# Shaping a minibinder against Mini-ribonuclease 3

The target is Mini-ribonuclease 3 from Alicyclobacillaceae: MKQLWRVEDISPLGLAFIGDAIWEIYARNHCLNLGVRRPRDLHLRCTRYVAASAQAEALKMLEPVLNEAELEMVRRGRNQKSAHVRRNVDVLVYRYSTGFETLIGYLHATDQIERLHELAALALAYLDEIER

The starting binder: MSLSVLVRLLEVIIEIYAKDYQDVLTEKMKKIAKKSKDPEEFLKRFLAEIEELIKEDDNPELKQVAKILEKMLKRVEAEKKQ

Backbone model:
């Protein structure tokens, strides 16, 4: 599927929009790699990775390994105000999750596939470890 | 963050950033974990070991790991002061 848009024309929230979908693919693939098979169990397990709180924790863990361009994208995503913030969600958690998704969207949009894989693998490994 | 979580995370980080040193660094981490009570003590000891390795082998991979450890240590120290 061809990308007909340029990253410089997209807001941080636009990058988070696509980053949400890209991260979902990583999370779902991870669940299958863990051996989960039943549809109900797949949905339940995937929540561990796609929930805003999980994304926020993953981002905090990733920050020490990010380069300057990646940190800037995280900062831009975290600083976005959104009319779509759900009630009962901590504003700080939401901002961190948006920063995480902006980063993922940025790496996807700039065709940094190997880097995206590295960071996703680290985030998924971390999220699995803190659940133990 | 528990010590076991930190060690596991660092194993993945080493695989990404310093794969050529994976066996050496993993062995050092296991020894340091036995002597360390918390993440702060572990990070201080491990960073010191990396800095000694850099003196013998001035390699960008080791320098990158040292930089990551320094950032992690600063965050752990800031959290303990609160």
């Amino acid at each position: 599927m061809k990308q007909l848009w340029r990253v410089e024309d997209i807001s941080p929230l636009g990058l988070a929009f696509i980053g949400d979908a890209i991260w979902e693919i990583y999370a779902r693939n991870h669940c299958l790699n863990l051996g989960v098979r039943r549809p109900r169990d797949l949905h339940l397990r995937c929540t561990r990775y796609v929930a805003a709180s999980a994304q926020a924790e993953a981002l905090k863990m990733l920050e020490p390994v990010l380069n300057e361009a990646e940190l800037e994208m995280v900062r831009r995503g975290r600083n976005q105000k959104s009319a779509h913030v759900r009630r009962n969600v901590d504003v700080l958690v939401y901002r961190y999750s948006t920063g995480f998704e902006t980063l993922i969207g940025y790496l996807h949009a700039t065709d940094q596939i190997e880097r995206l894989h590295e960071l996703a693998a680290l985030a998924l490994a971390y999220l699995d470890e803190i659940e133990r | 963050m528990s010590l076991s979580v930190l060690v596991r995370l660092l194993e993945v980080i080493i695989e990404i950033y310093a794969k050529d040193y994976q066996d050496v660094l993993t062995e050092k981490m296991k020894k340091i974990a036995k002597k360390s009570k918390d993440p702060e003590e572990f990070l201080k000891r491990f960073l010191a070991e990396i800095e000694e390795l850099i003196k013998e082998d001035d390699n960008p991979e080791l320098k990158q790991v040292a930089k990551i450890l320094e950032k992690m240590l600063k965050r752990v120290e800031a959290e303990k002061k609160q």

All structures here are computed models, and all binding outcomes are predictions drawn from them, not measurements.

## Where binder helices 1 and 4 meet the target

Binder Ile16 rests on target Glu118, and binder Met72 on target Pro64. Is predicted binding stronger or weaker with I16A/M72E?

Weaker, so the starting binder remains the reference, the best design so far. The variant cannot be placed reliably, and either loss of a nonpolar side chain could be responsible.

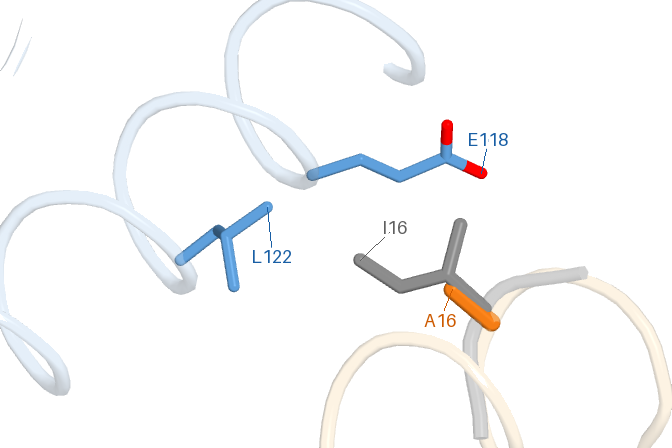
I16A is overlaid on the reference pose, with the old side chain gray, the new one orange, and target Glu118 and Leu122 blue. The close-ups each come from a single predicted structure, whose polar contacts are dashed; a bond that most other predictions lack is treated as absent in the text.

Is R8H/I13M/I16H likely to hurt, when binder Arg8 touches target Glu129, Ile13 touches target Val65 and Leu122, and Ile16 touches target Glu118?

Yes, binding is predicted to suffer. No dependable complex emerges to show which change matters.

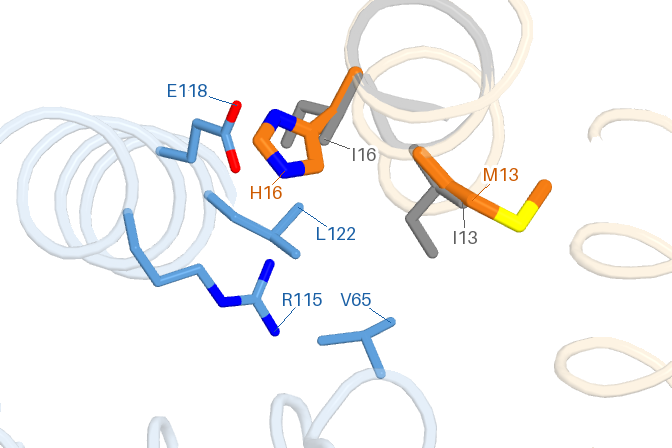
I13M/I16H is overlaid on the reference pose beside target Val65, Arg115, Glu118 and Leu122.

Binder Val5 meets target Tyr126, Glu129 and Ile130, while Ile16 meets target Glu118. What is the expected effect of V5I/I16L?

Binding is expected to diminish, and the binder's placement becomes uncertain. Both changes stay hydrophobic, which suggests that shape matters at one or both sites.

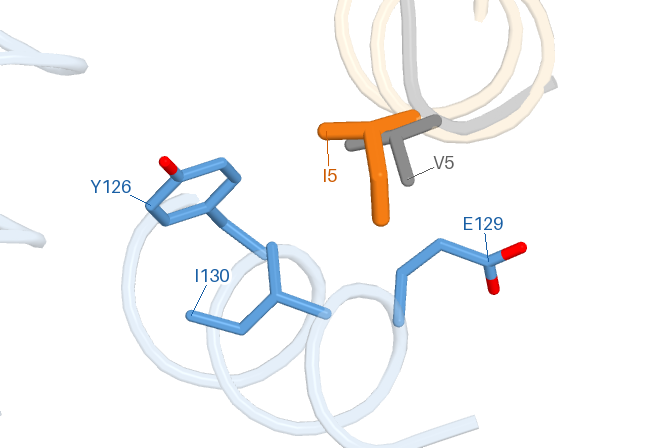
V5I is overlaid on the reference pose beside target Tyr126, Glu129 and Ile130.

Binder Lys71 lies against target Pro64. Does K71L make binding stronger or weaker?

Weaker, by prediction. Leucine might seem a good partner for a proline ring, but there is no trustworthy pose to explain the result.

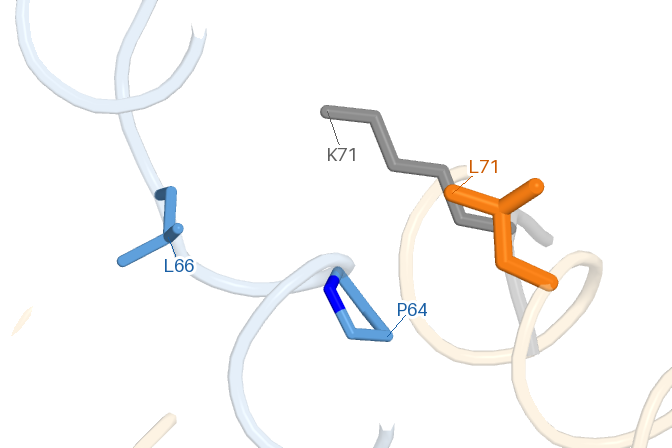
K71L is shown with target Pro64 and Leu66.

Binder Ile13 contacts target Val65 and Leu122, and Arg75 hydrogen-bonds to the backbone of target Lys60. Would I13L/R75Q hurt?

No, it is predicted to help, and this variant becomes the reference. Leu13 only grazes the same partners, while Gln75 settles against target Pro64. Binder Met1 reaches target Tyr126, Ile68 reaches target Pro64, and Tyr17 hydrogen-bonds to target Glu118. The gain may reflect this wider adjustment, and neither change can be credited alone.

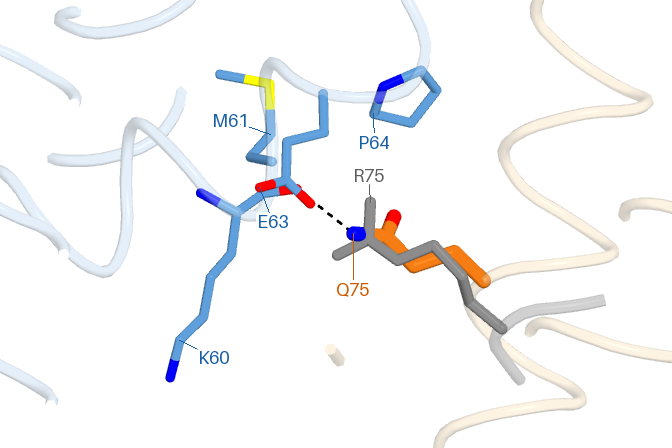
R75Q is shown with target Lys60, Met61, Glu63 and Pro64.

## Around target Met61 and Leu122

Binder Leu9, in helix 1, now touches target Met61 and Tyr126. What should L9F do?

It is expected to enhance binding greatly and is carried forward. Phe9 lies against target Met61 and Leu122, where its larger ring probably fills the hydrophobic space better. Binder Met1 shifts from target Tyr126 to Met61, and Val12 gains target Ala121, although Tyr17 loses target Val65 and Glu118.

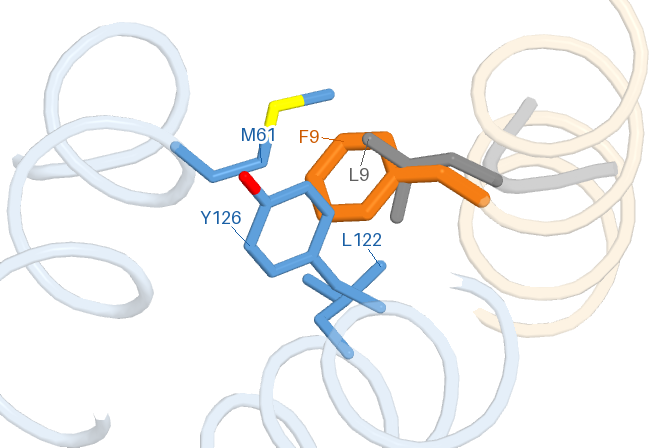
L9F is shown with target Met61, Leu122 and Tyr126.

Binder Phe9 sits on target Met61 and Leu122, while Pro39 in binder helix 3 has no lasting contact. Is binding stronger or weaker with F9M/P39L?

Weaker, in the model. Met9 keeps both partners and adds target Ala125 and Tyr126, and Leu39 stays off the interface. Contacts shift elsewhere, with binder Val5 losing target Ile130 and Val12 losing target Ala121. The missing ring is a plausible cause.

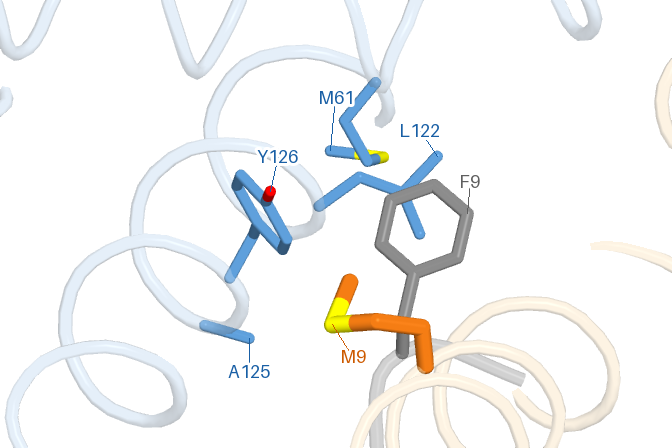
F9M is shown with target Met61, Leu122, Ala125 and Tyr126.

Is F9M alone likely to hurt, replacing the same ring on target Met61 and Leu122?

Yes, predicted binding falls without P39L too. Met9 again touches more target residues, but binder Met1 loses target Met61 and Val12 loses target Ala121. A flexible chain's wider reach apparently cannot replace the ring's fit.

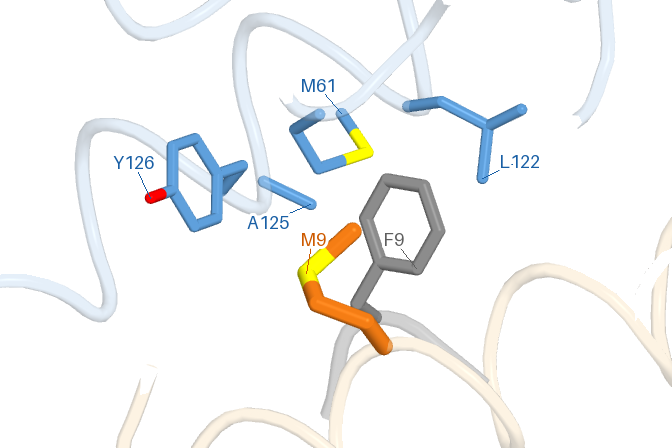
F9M is shown among target Met61, Leu122, Ala125 and Tyr126.

Binder Val12 nestles against target Ala121 and Leu122, and Lys71 against target Pro64. What is expected of V12I/K71Q?

A large predicted loss. Ile12 trades target Ala121 for Ala125, Gln71 keeps its proline contact, and binder Arg8 gains a salt bridge to target Glu129. Extra bulk at position 12 may spoil the fit, though K71Q could also contribute.

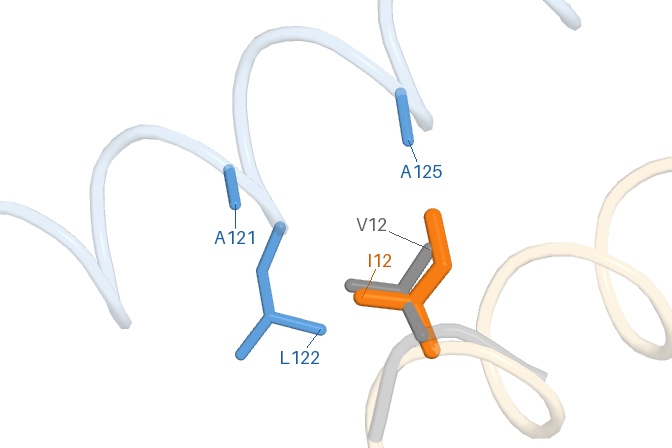
V12I is shown with target Ala121, Leu122 and Ala125.

F9I/P39L replaces the binder's ring on target Met61 and Leu122, along with its noncontacting proline. Stronger or weaker?

Binding is predicted to weaken. Ile9 contacts target Ala125 and Tyr126 instead, Leu39 finds no stable partner, and binder Gln75 loses a hydrogen bond that the reference makes to target Lys60. The branched side chain seems unable to cover the ring's patch.

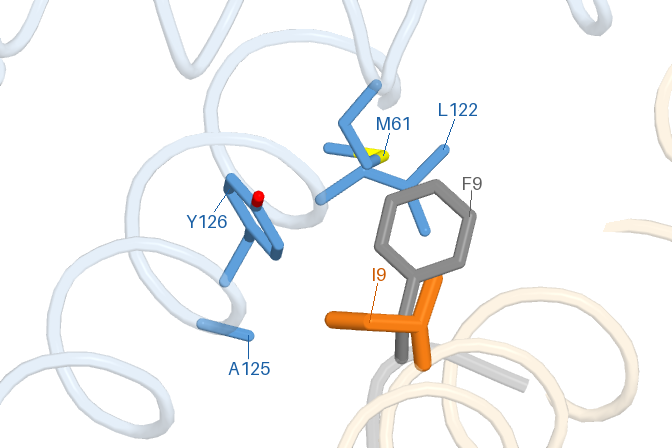
F9I is shown with target Met61, Leu122, Ala125 and Tyr126.

Binder Arg8 touches target Glu129, while Phe9 and Val12 together cover target Met61, Ala121 and Leu122. Would R8S/F9A/V12L hurt?

Yes, severely by prediction, with no reliable binding arrangement. Removing the ring and enlarging position 12 are both suspects, but the changes cannot be separated.

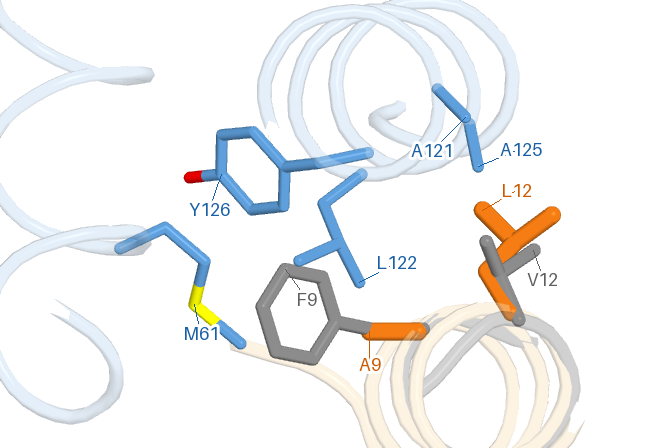
F9A/V12L is overlaid on the reference pose beside target Met61, Ala121, Leu122, Ala125 and Tyr126.

Binder Arg8 meets target Glu129, Leu13 skims target Val65 and Leu122, and Ile68 covers target Pro64 and Val65. What should R8Y/L13W/I68V do?

It is expected to diminish binding sharply. Tyr8 adds target Ala125 and Trp13 makes fuller contact, but Val68 loses target Pro64 and binder Val12 loses target Ala121. The bulky aromatics may displace helix 1, or the shorter valine may loosen helix 4.

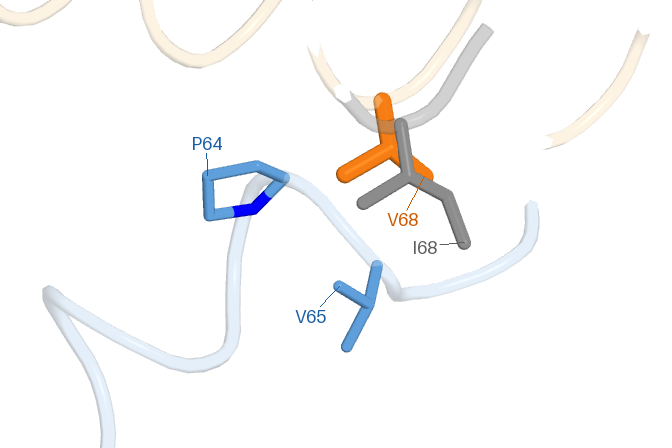
I68V is shown with target Pro64 and Val65.

Binder Ile16 now leans on target Glu118 and Leu122. Is binding stronger or weaker with I16A alone?

Far weaker, as computed. Ala16 scarcely reaches target Glu118, and binder Val12 loses target Ala121. Isoleucine's bulk probably helps seat this stretch of helix.

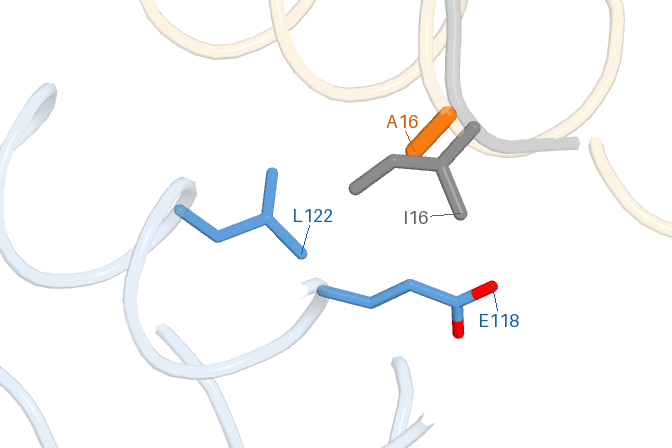
I16A is shown with target Glu118 and Leu122.

## The charged rim and neighboring helix faces

Gln64, in binder helix 4, has no consistent target contact. Is Q64R likely to hurt?

No, predicted binding stays about the same, and the reference is unchanged. Arg64 brings positive charge near target Arg115, a repulsion perhaps offset by binder Tyr17 gaining contacts with target Val65 and Glu118.

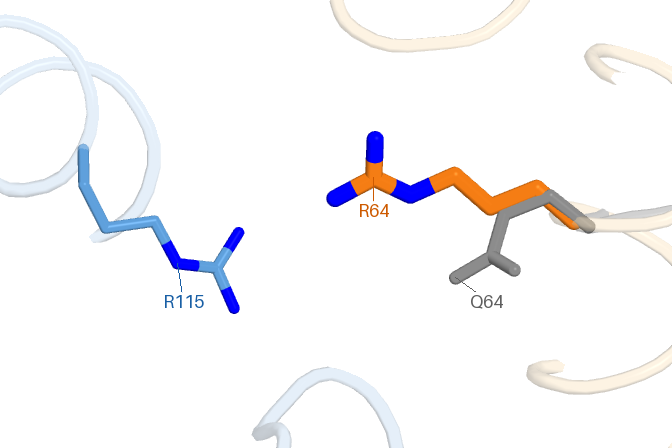
Q64R is shown with target Arg115.

Binder Ser4 in helix 1, Asp20 in a loop and Ile32 in helix 2 all lack stable target contacts. What is the expected effect of S4R/D20K/I32V?

Binding is expected to improve, and all three changes enter the reference. Arg4 forms a salt bridge with target Glu129 and hydrogen-bonds to its backbone, while Lys20 and Val32 remain unengaged. Binder Phe9 gains target Tyr126, and Tyr17 regains target Val65. The new charge pair is a plausible reason, though it is not tested alone.

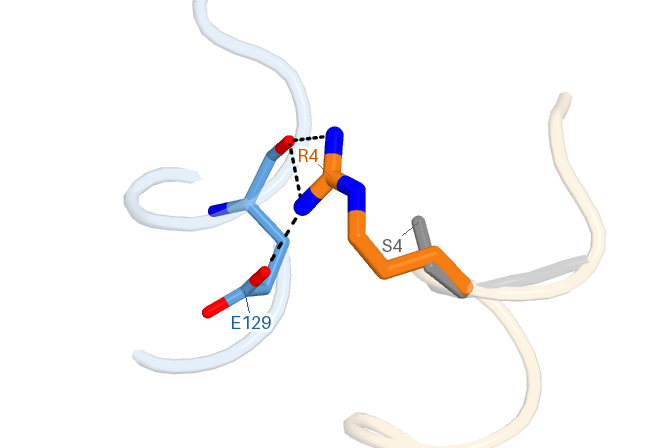
S4R is shown with target Glu129.

Binder Val12 still rests on target Ala121 and Leu122. Does V12R make binding stronger or weaker?

Weaker, by prediction. Arg12 keeps only target Leu122, and binder Arg4 loses its backbone hydrogen bond, although Tyr17 gains target Glu118. A long, charged side chain probably suits this small nonpolar site poorly.

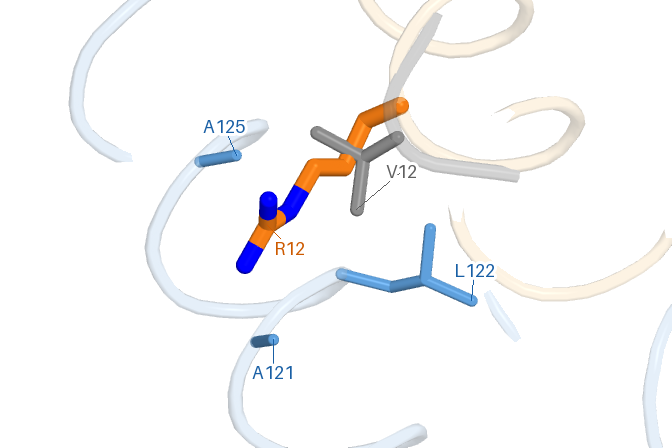
V12R is shown with target Ala121, Leu122 and Ala125.

Binder Met1, Arg8 and Lys71 touch target Met61, Glu129 and Pro64, respectively. Would M1I/R8Q/K71P hurt?

Yes, the predicted loss is large. Each new residue keeps its partner, so contacts explain little. Proline may distort helix 4, consistent with binder Gln75 losing its hydrogen bond to target Lys60.

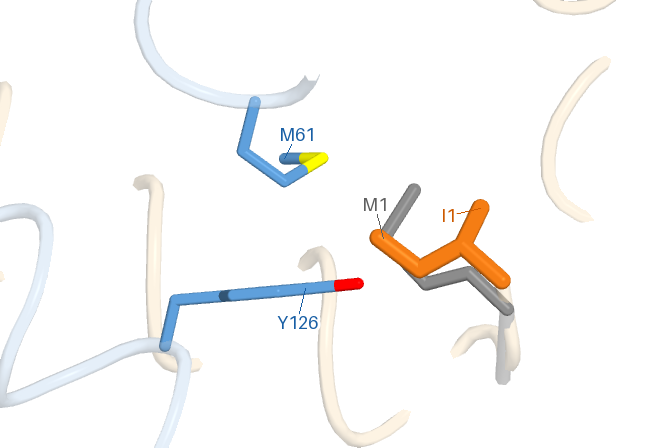
M1I is shown with target Met61 and Tyr126.

Binder Tyr17 touches target Val65 and hydrogen-bonds to target Arg115, while binder Ile68 and Met72 together cover target Pro64 and Val65. What should Y17F/I68E/M72I do?

It is expected to diminish binding greatly, and no convincing complex results. Phenylalanine lacks the hydrogen-bonding hydroxyl and glutamate brings charge to a nonpolar patch, but any of the changes could contribute.

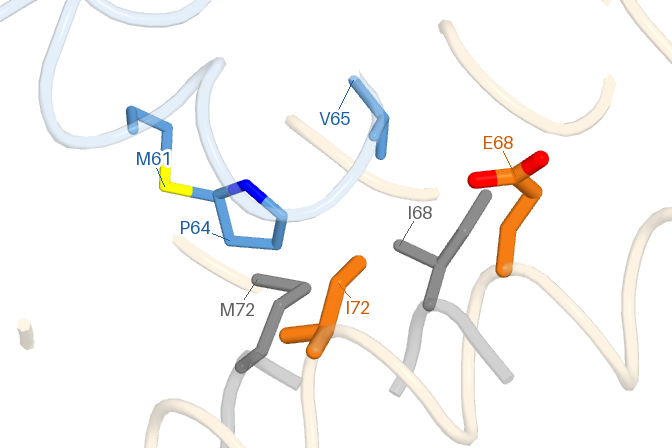
I68E/M72I is shown with target Met61, Pro64 and Val65.

## The whole interface

The best design carries S4R/L9F/I13L/D20K/I32V/R75Q and is predicted to bind far better than the start, with a confidently modeled interface: MSLRVLVRFLEVLIEIYAKKYQDVLTEKMKKVAKKSKDPEEFLKRFLAEIEELIKEDDNPELKQVAKILEKMLKQVEAEKKQ

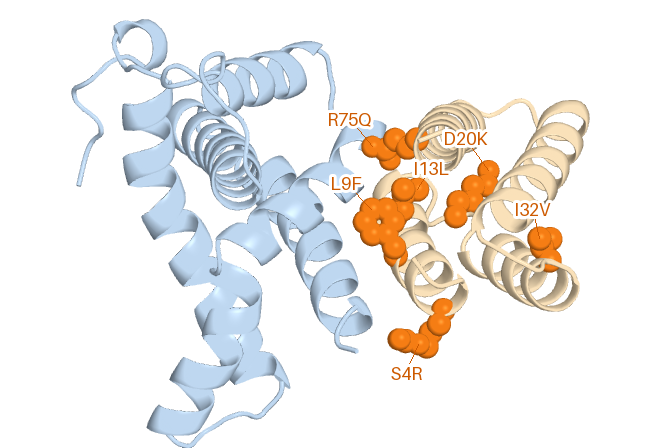
The final complex shows the target in pale blue, the binder in pale orange, and side chains that differ from the start as orange spheres.

The predictions favor a closely fitted hydrophobic face on binder helix 1. It has an aromatic Phe9 against target Met61, Leu122 and Tyr126, a compact Val12 against target Ala121 and Leu122, and a bulkier Ile16 against target Glu118 and Leu122. Single changes support all three positions.

With less direct evidence, they favor binder Val5 near target Tyr126 and Ile130, and polar partners at either end of the helix: a positive Arg4 for target Glu129 and a hydrogen-bonding Tyr17 for target Arg115. On helix 4, binder Ile68, Lys71 and Met72 supply nonpolar surface around target Pro64, while Gln75 hydrogen-bonds to the backbone of target Lys60.

The predictions disfavor losing the ring at binder position 9, arginine at 12, alanine at 16 and leucine at 71. Combined changes also caution against other large residues at 12, charge at 68 and proline within helix 4.